Client: What is the target?

Consultant: It is amidophosphoribosyltransferase from Methylococcaceae, possibly just one domain of it. The site is a mostly helical surface, with aromatic and aliphatic side chains bordered by polar ones.

Client: Here is the target sequence: MMQRCPCCNARLGGSAVCPRCQTDLGHVDKAQQFAQYHLSESIRYWQEQSVEHSLKALELSLCLNKTELALGFRDFLIHQHCRSILDLLALKQWLSAKRRLYQVRLLMPHSQKLQQLSGFADYLLATHHQTDR

And here is the starting design, an 86-residue minibinder: MSKLEEFEETFEKYEKGKISKSDVIYDMFWIMFEMIPEDPKSLEELIEYLEKNYERFERRSKGSGRKSRFYKLLKQLAKLWHEVAQ

Here is the predicted structure of the unmutated complex.
């Protein structure tokens, strides 16, 4: 049970509303719990190779509470997918790289590198599309 | 090399200023994903290591609230990893 208000550090005495700052700590506590749950689910989906479910769970987690761990996991996923996409491009699998870029589109606003890879994949497809799948 | 030894190397680099807090968090996720499918006992070893060494981590964080929050983040990551591994 929370003993002090996270906003003003006043003693709560078991109250769900801070007696000093009037913050509704029941809402804050529930949001923090749901954010942690969704972060755990995002990690489980990633382990199961469920890329899109993982990213949706991560977005829910970040919407509820932007923790350093959830942001760190997002950065980890960006790095992993950038490597995977680069590997596909190196193998001349342009369409597979585009498919992965679509699968990870929720990460795109948060990574200049993914945006650059998307543009590079478009360039490669436009330049070589009749000679390679 | 054991996963705990990999963490210790990463942590020493952080303390020497060679890598950032974000780099350590990234490496911790990397270590976690190598451990979960193959070596669940490494979760317990990491938690035990953090608990046994908490005063050492706090001593090294004196003079910086960022370092104190960083060690709290390491404990949170170990706890999160434990939840995922079940």

How do they meet?

Consultant: The binder uses helices 2 and 4. From helix 2, Phe29 and Phe33 lie against a target patch around Phe73 and Phe76, while Lys21 forms a salt bridge with target Glu68. Helix 4 brings Leu77 to target Leu69, and Leu80 and Val84 to target Ser40 and Ile43. All structures and binding changes here are computational predictions, not experimental observations.

Client: What does the substitution Phe33→Leu do to the binder?

Consultant: Predicted affinity is lower, so the starting design remains the current lead. In helix 2, Phe33 touches target Ile43, Trp46, Gln47, Phe73 and Phe76. With leucine, the binder cannot be placed reliably. The smaller side chain probably underfills this aromatic patch.

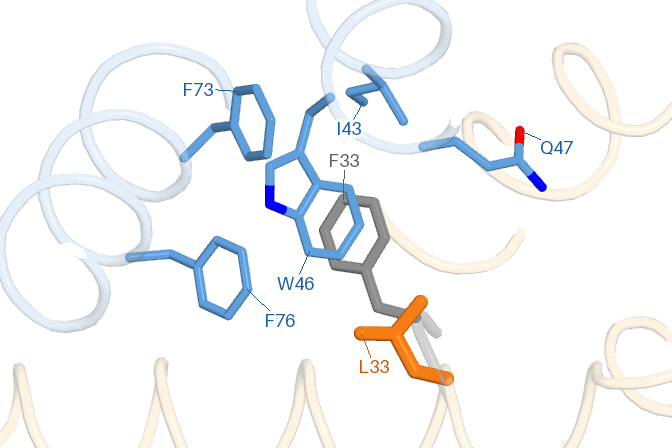
Phe33→Leu beside target Ile43, Trp46, Gln47, Phe73 and Phe76, with the old side chain gray, the new one orange and target residues blue. Here and below, any dashes link polar atoms that lie close in one sampled model; only those that persist from model to model count as bonds in the text.

Client: What about Trp30→Gln?

Consultant: Predicted binding is improved, and this design becomes the current lead. Tryptophan reaches from helix 2 to target Phe76 and Gln80; glutamine keeps only Phe76. Binder Ile25 now meets target Leu69, and the Val84 backbone hydrogen-bonds to target Arg44. Removing the bulky ring may let the helices settle more comfortably.

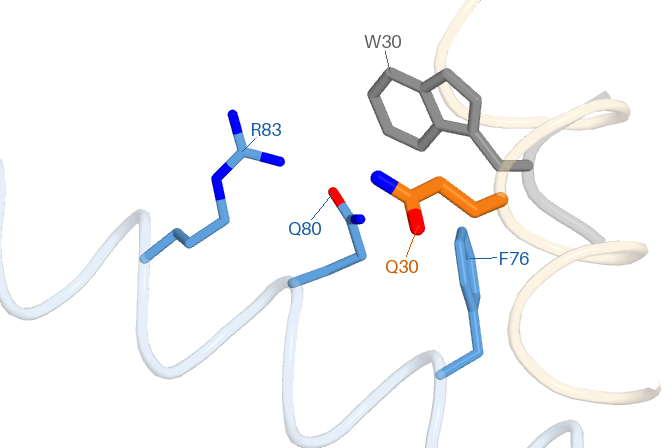
Trp30→Gln near target Phe76, Gln80 and Arg83.

Client: And Gln76→Phe, in helix 4?

Consultant: It is a much poorer predicted binder and is dropped. The glutamine only grazes target Leu69, and the variant has no trustworthy placement. There may be too little room for a rigid ring, even beside a hydrophobic neighbor.

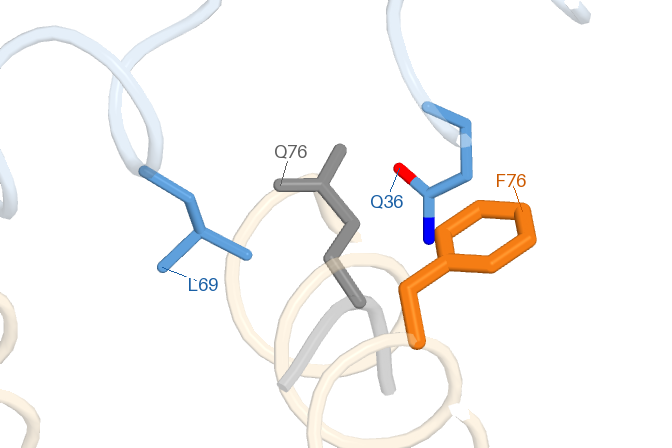
Gln76→Phe overlaid on the earlier pose, near target Gln36 and Leu69.

Client: How do Tyr26→His and Glu83→Met fare together?

Consultant: Predicted affinity is higher, and both carry forward. In helix 2, histidine preserves the tyrosine's contacts with target Phe76 and His79. In helix 4, methionine keeps target Gln36 and the backbone hydrogen bond to Arg44, and extends to Tyr37 and Ser40. That wider coverage may help, but neither substitution is tested alone.

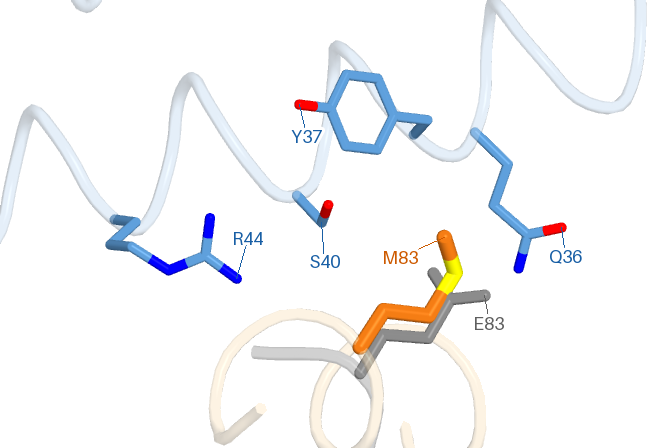
Glu83→Met beside target Gln36, Tyr37, Ser40 and Arg44.

Client: What happens with Leu73→Val, Lys79→Glu, Met83→Leu and Gln86→Tyr?

Consultant: Predicted binding is reduced, and the current lead stands. Along helix 4, Val73 loses the leucine's contact with target Leu69, Glu79 only brushes target Gln36, and Leu83 gives up target Tyr37. The terminal residue skims target Arg44 either way. Shorter side chains plausibly thin the interface, although binder Ile25 and Phe29 gain target Leu69.

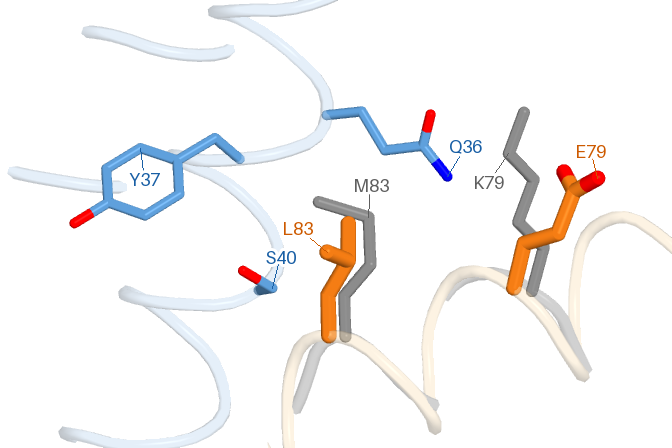
Met83→Leu and Lys79→Glu near target Gln36, Tyr37 and Ser40.

Client: And Glu44→Lys, Lys79→Glu and Trp81→Tyr?

Consultant: This is a better predicted binder and takes over as the current lead. Position 44, in helix 3, stays off the interface. Position 79 trades target Gln36 for a light touch on Leu69, and position 81 loses its faint contact with target Gln47. The binder repositions: Phe33 gains target Leu69 and Gly72, Ile36 reaches target Trp46, and Lys21 loses its salt bridge. The new seating may explain the gain, though no single substitution can take credit.

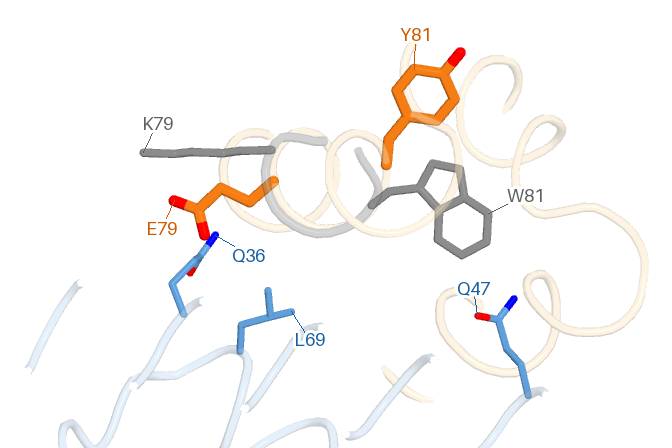
Lys79→Glu and Trp81→Tyr near target Gln36, Gln47 and Leu69.

Client: What about Phe33→Leu with Glu34→Leu?

Consultant: Predicted affinity is far lower, and neither is kept. Leu33 leaves target Leu69 and Gly72 for Ile43 and Trp46, while Leu34 adds target Trp46 and Gln80 to the glutamate's Phe76. The binder moves, and its Ile36 and Pro37 lose target Trp46. Given the earlier result for Leu33 alone, the missing ring is a likely contributor.

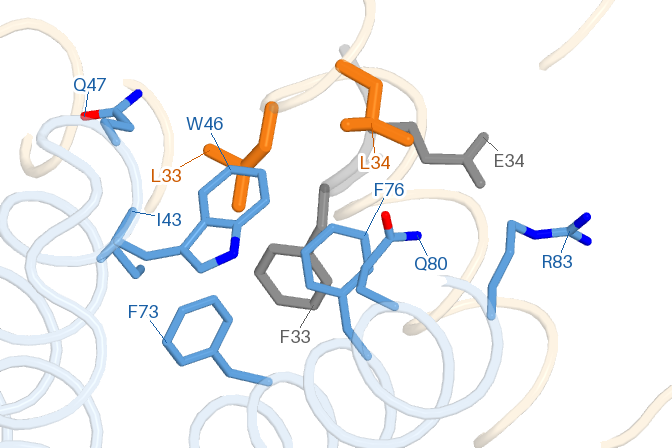
Phe33→Leu and Glu34→Leu among target Ile43, Trp46, Phe73, Phe76 and Gln80.

Client: What does Phe70→Gln do?

Consultant: Predicted binding is sharply reduced, so the phenylalanine stays. Neither residue at this helix 4 position holds the target, yet the binder shifts. Its Phe33 loses target Leu69 and Gly72, and its Ile36 loses target Trp46. Phe70 may support the binder's own fold in a way a polar side chain cannot.

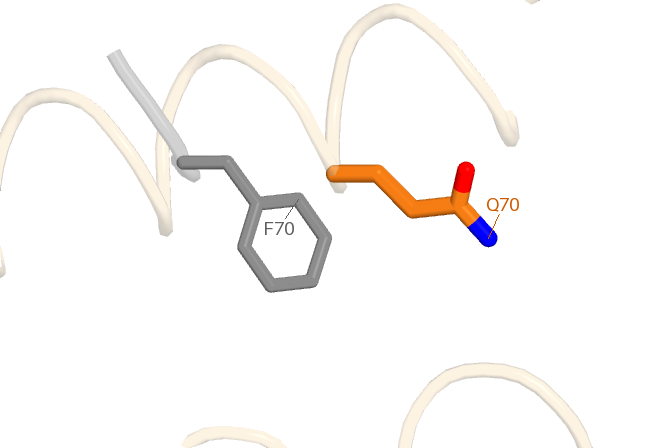
Phe70→Gln with the old binder overlaid on the new pose and no target residue close enough to draw.

Client: How about Phe29→Met, Phe33→His and Met83→Ser?

Consultant: The result is a far poorer predicted binder, which is set aside. In the current lead, both phenylalanines touch target Leu69, Phe33 also covers target Gly72, Phe73 and Phe76, and Met83 meets target Gln36, Leu39 and Ser40. The variant has no dependable binding arrangement, probably because so much hydrophobic surface disappears at once.

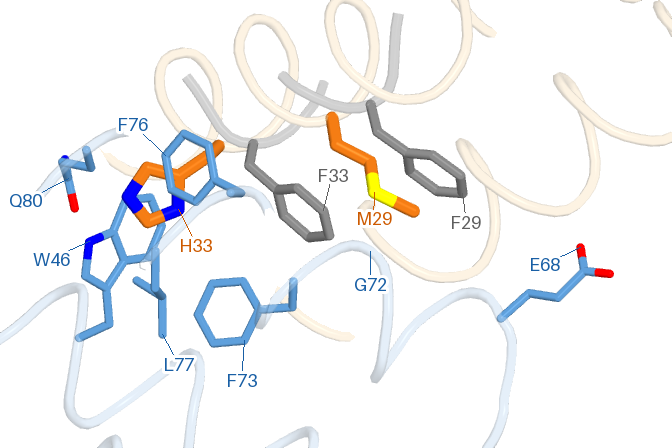
Phe33→His and Phe29→Met overlaid on the earlier pose, near target Glu68, Gly72, Phe73 and Phe76.

Client: And Ile36→Phe with Glu79→Asp?

Consultant: Predicted affinity falls a long way, leaving the current lead in place. In helix 2, Ile36 touches target Trp46 and Gln47, but phenylalanine retains only Gln47. The shorter Asp79 no longer reaches target Leu69. As the binder shifts, its Phe33 loses target Leu69 and Gly72. The larger ring may fit badly, though the aspartate could also contribute.

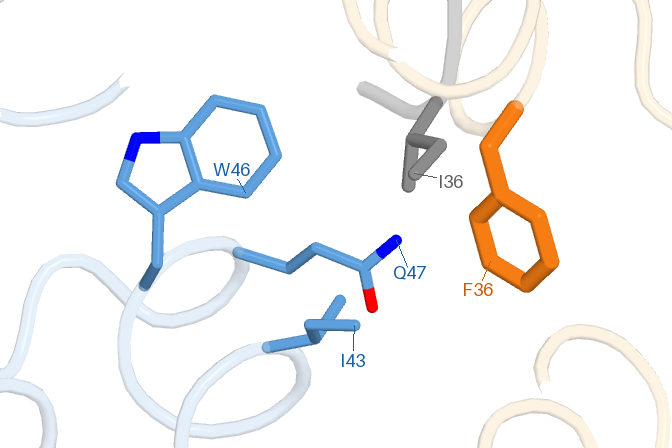
Ile36→Phe beside target Ile43, Trp46 and Gln47.

Client: What comes of His26→Asp, Glu34→Pro and Met83→Phe?

Consultant: Predicted binding is greatly reduced, and none is retained. His26 hydrogen-bonds to target Asp75; aspartate loses that bond and brings a like charge. Pro34 still touches target Phe76 but may distort helix 2, since proline lacks a backbone amide hydrogen. Phe83 exchanges target Leu39 for Tyr37, and the binder moves. Any of these could matter.

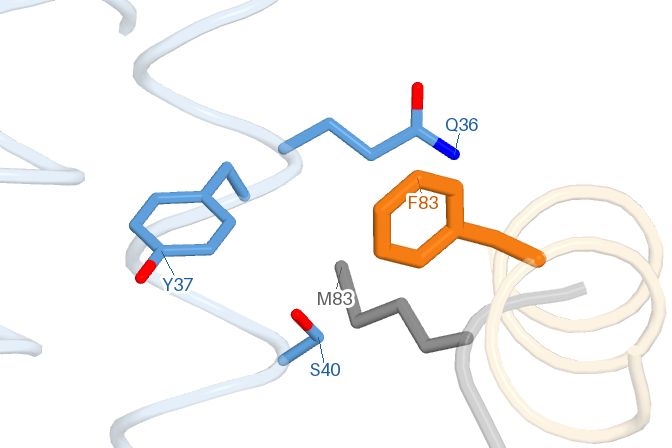
Met83→Phe near target Gln36, Tyr37 and Ser40, with the old binder overlaid on the new pose.

Client: What about Leu4→Pro?

Consultant: Predicted affinity is lower, so Leu4 stays. Neither residue has a lasting contact with the target, so the interface offers no explanation. Proline may unsettle the beginning of helix 1.

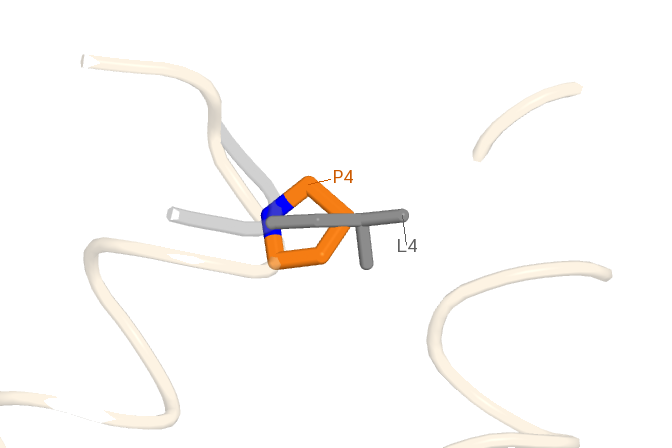
Leu4→Pro, with no target residue close enough to draw.

Client: And Ile25→Asn?

Consultant: That makes a much poorer predicted binder and is not adopted. In this lead, neither side chain at this helix 2 position engages the target consistently. Still, the binder slides: its Phe33 leaves target Gly72 and gains Ile43 and Trp46. Asparagine is polar and a weak helix former, so it may disturb how helix 2 is held.

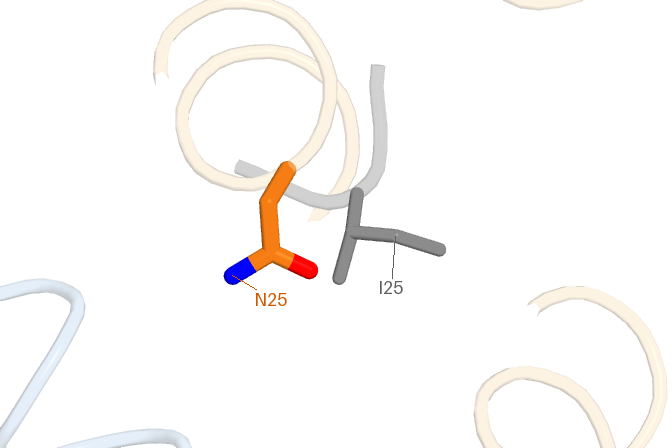
Ile25→Asn with the old binder overlaid on the new pose and no target residue close enough to draw.

Client: How does a design with Ser22→Gly, Gln30→Met, Leu46→Ala and Met83→Glu do?

Consultant: Predicted binding is improved, making it the current lead. Met30 reaches target Asp75 and His79 as well as the glutamine's Phe76, while Glu83 keeps only target Ser40. Position 22 in helix 2 and position 46 in helix 3 remain off the interface. Binder Ile36 and Leu80 gain target Ile43, and Leu77 gains target Leu69. Closer hydrophobic packing might contribute, but this design cannot separate the causes.

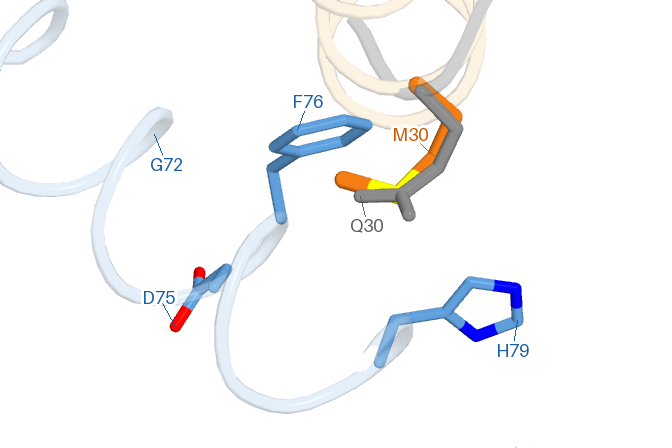
Gln30→Met beside target Gly72, Asp75, Phe76 and His79.

Client: What about Phe33→Tyr, Gln76→Ser and Leu80→Val?

Consultant: Predicted affinity is much lower, and all are discarded. The original residues converge on target Leu69, with binder Gln76 also touching target Thr67, and Leu80 target Ile43. The variant's placement is too uncertain to read. Tyrosine may push a hydroxyl into a nonpolar patch, while serine and valine may fall short of their partners.

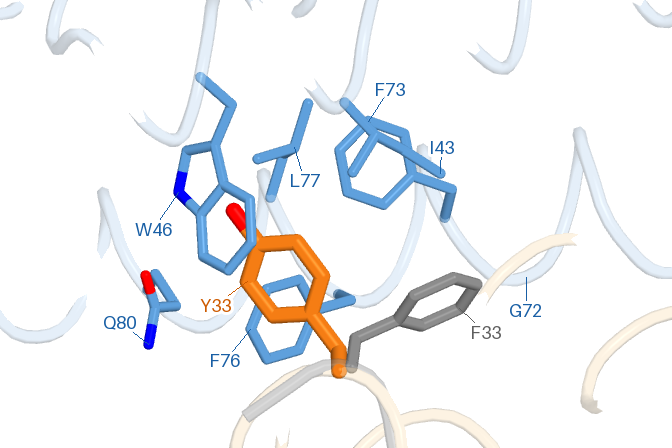
Phe33→Tyr overlaid on the earlier pose, among target Ile43, Trp46, Gly72, Phe73 and Phe76.

Client: And Met30→Gln with Glu83→Met?

Consultant: Predicted binding is essentially unchanged, so the current lead stays. Gln30 retreats to target Phe76 alone, while Met83 adds target Leu39 to Ser40. These effects may cancel. Since this reverses half of the current lead's latest substitutions, it suggests that Gly22, Ala46 or both underlie that predicted gain, despite not contacting the target.

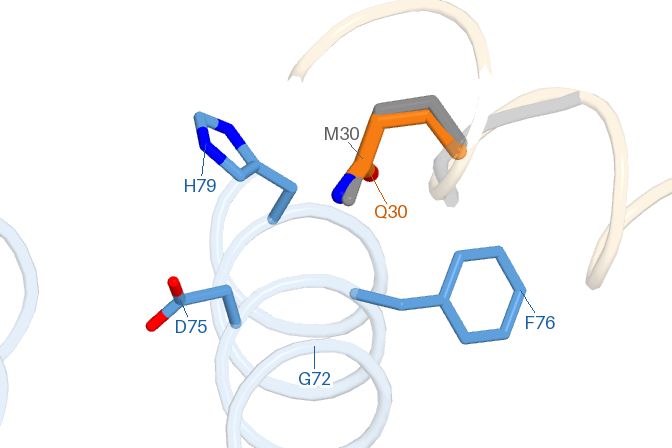
Met30→Gln near target Gly72, Asp75, Phe76 and His79.

Client: What does Ile25→Asn do in this lead?

Consultant: Predicted binding is again strongly reduced, and isoleucine is kept. Here Ile25 just brushes target Glu68, and the asparagine variant has no convincing placement. So slight a contact hardly explains the loss, which again suggests a structural role.

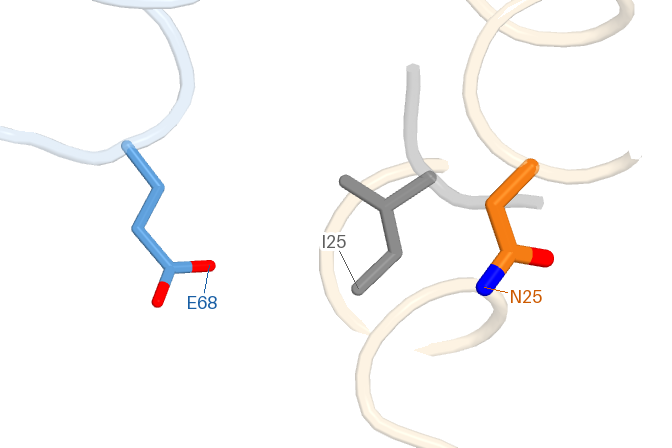
Ile25→Asn near target Glu68.

Client: How about Phe29→Ile, Glu34→Lys, Leu77→Ile and Glu79→Val?

Consultant: It is a poorer predicted binder, and the current lead holds. Ile29 preserves contact with target Glu68, Leu69 and Gly72, and Val79 with target Gln36. However, Lys34 only skims target Phe76, and Ile77 only skims target Leu69, both looser than before. That may cost affinity, as may adding β-branched residues, which suit helices less well.

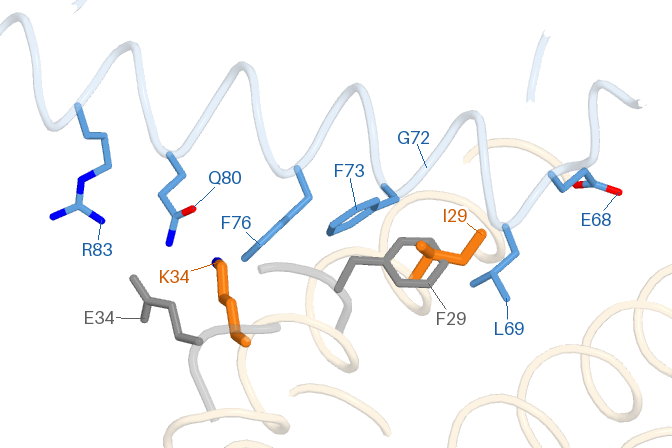
Phe29→Ile and Glu34→Lys near target Glu68, Leu69, Gly72, Phe76 and Gln80.

Client: And Met30→Ser, Leu77→Phe and Glu83→Trp?

Consultant: Predicted affinity is far lower, so these are not carried forward. Ser30 keeps target Phe76 but loses Asp75 and His79. Phe77 still meets target Leu69, and Trp83 trades target Ser40 for Gln36 and a backbone hydrogen bond to Arg44. Binder Phe29 loses target Glu68, Leu69 and Gly72, perhaps because the added bulk on helix 4 holds helix 2 away.

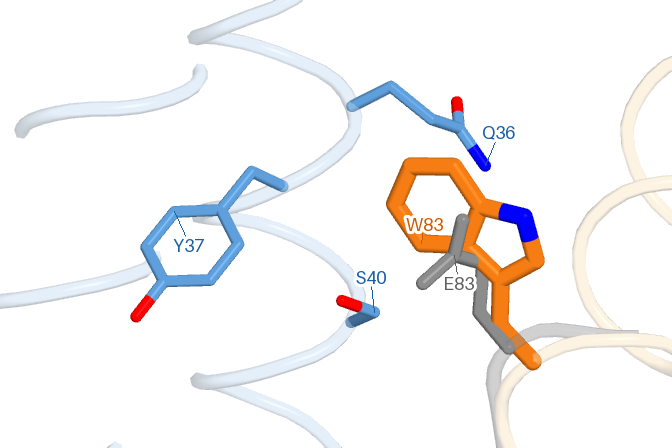
Glu83→Trp beside target Gln36, Tyr37 and Ser40.

Client: Which design is best overall?

Consultant: The current lead, whose predicted affinity is far higher than the starting design's and whose modelled interface is confident. It carries Ser22→Gly, Tyr26→His, Trp30→Met, Glu44→Lys, Leu46→Ala, Lys79→Glu and Trp81→Tyr, with position 83 back at glutamate.

Its sequence is: MSKLEEFEETFEKYEKGKISKGDVIHDMFMIMFEMIPEDPKSLKEAIEYLEKNYERFERRSKGSGRKSRFYKLLKQLAELYHEVAQ

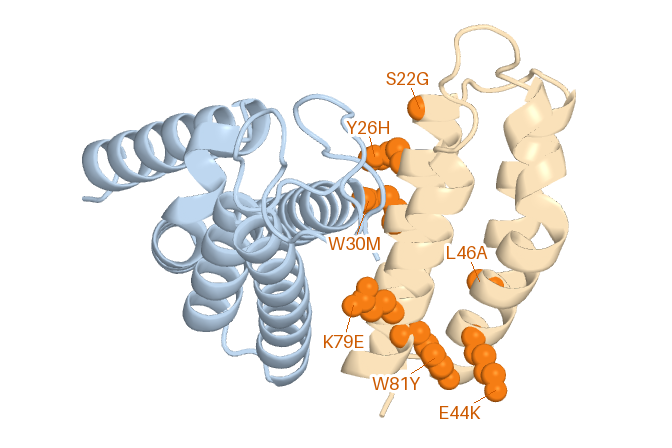
The final complex, with the target pale blue, the binder pale orange and side chains that differ from the start as orange spheres.

Client: So what does this target want from a binder?

Consultant: The predictions favor hydrophobic coverage by helices 2 and 4. On helix 2, they favor Phe33 over target Leu69, Gly72, Phe73 and Phe76, with Phe29 alongside. Position 30 suits a flexible methionine or glutamine against target Phe76, while Ile36 and Pro37 cover the target's Ile43, Trp46 and Gln47.

On helix 4, they favor aliphatic Leu77, Leu80 and Val84 across target Leu69, Ile43 and Ser40, with Gln76 beside target Thr67. Position 83 accepts glutamate or methionine. Binder Arg69 forms a salt bridge with target Glu68, whereas the starting bridge from Lys21 appears dispensable and returns in several poorer predicted binders.

They argue against leucine at binder position 33, phenylalanine at 76, proline in helices such as at position 4, and polar replacements for Ile25 or Phe70. Designs with histidine or tyrosine at 33, or rings at 36, 77 or 83, also fare badly, though only in combinations. Side chains that scarcely meet the target deserve care too, probably because they hold the binding helices in position.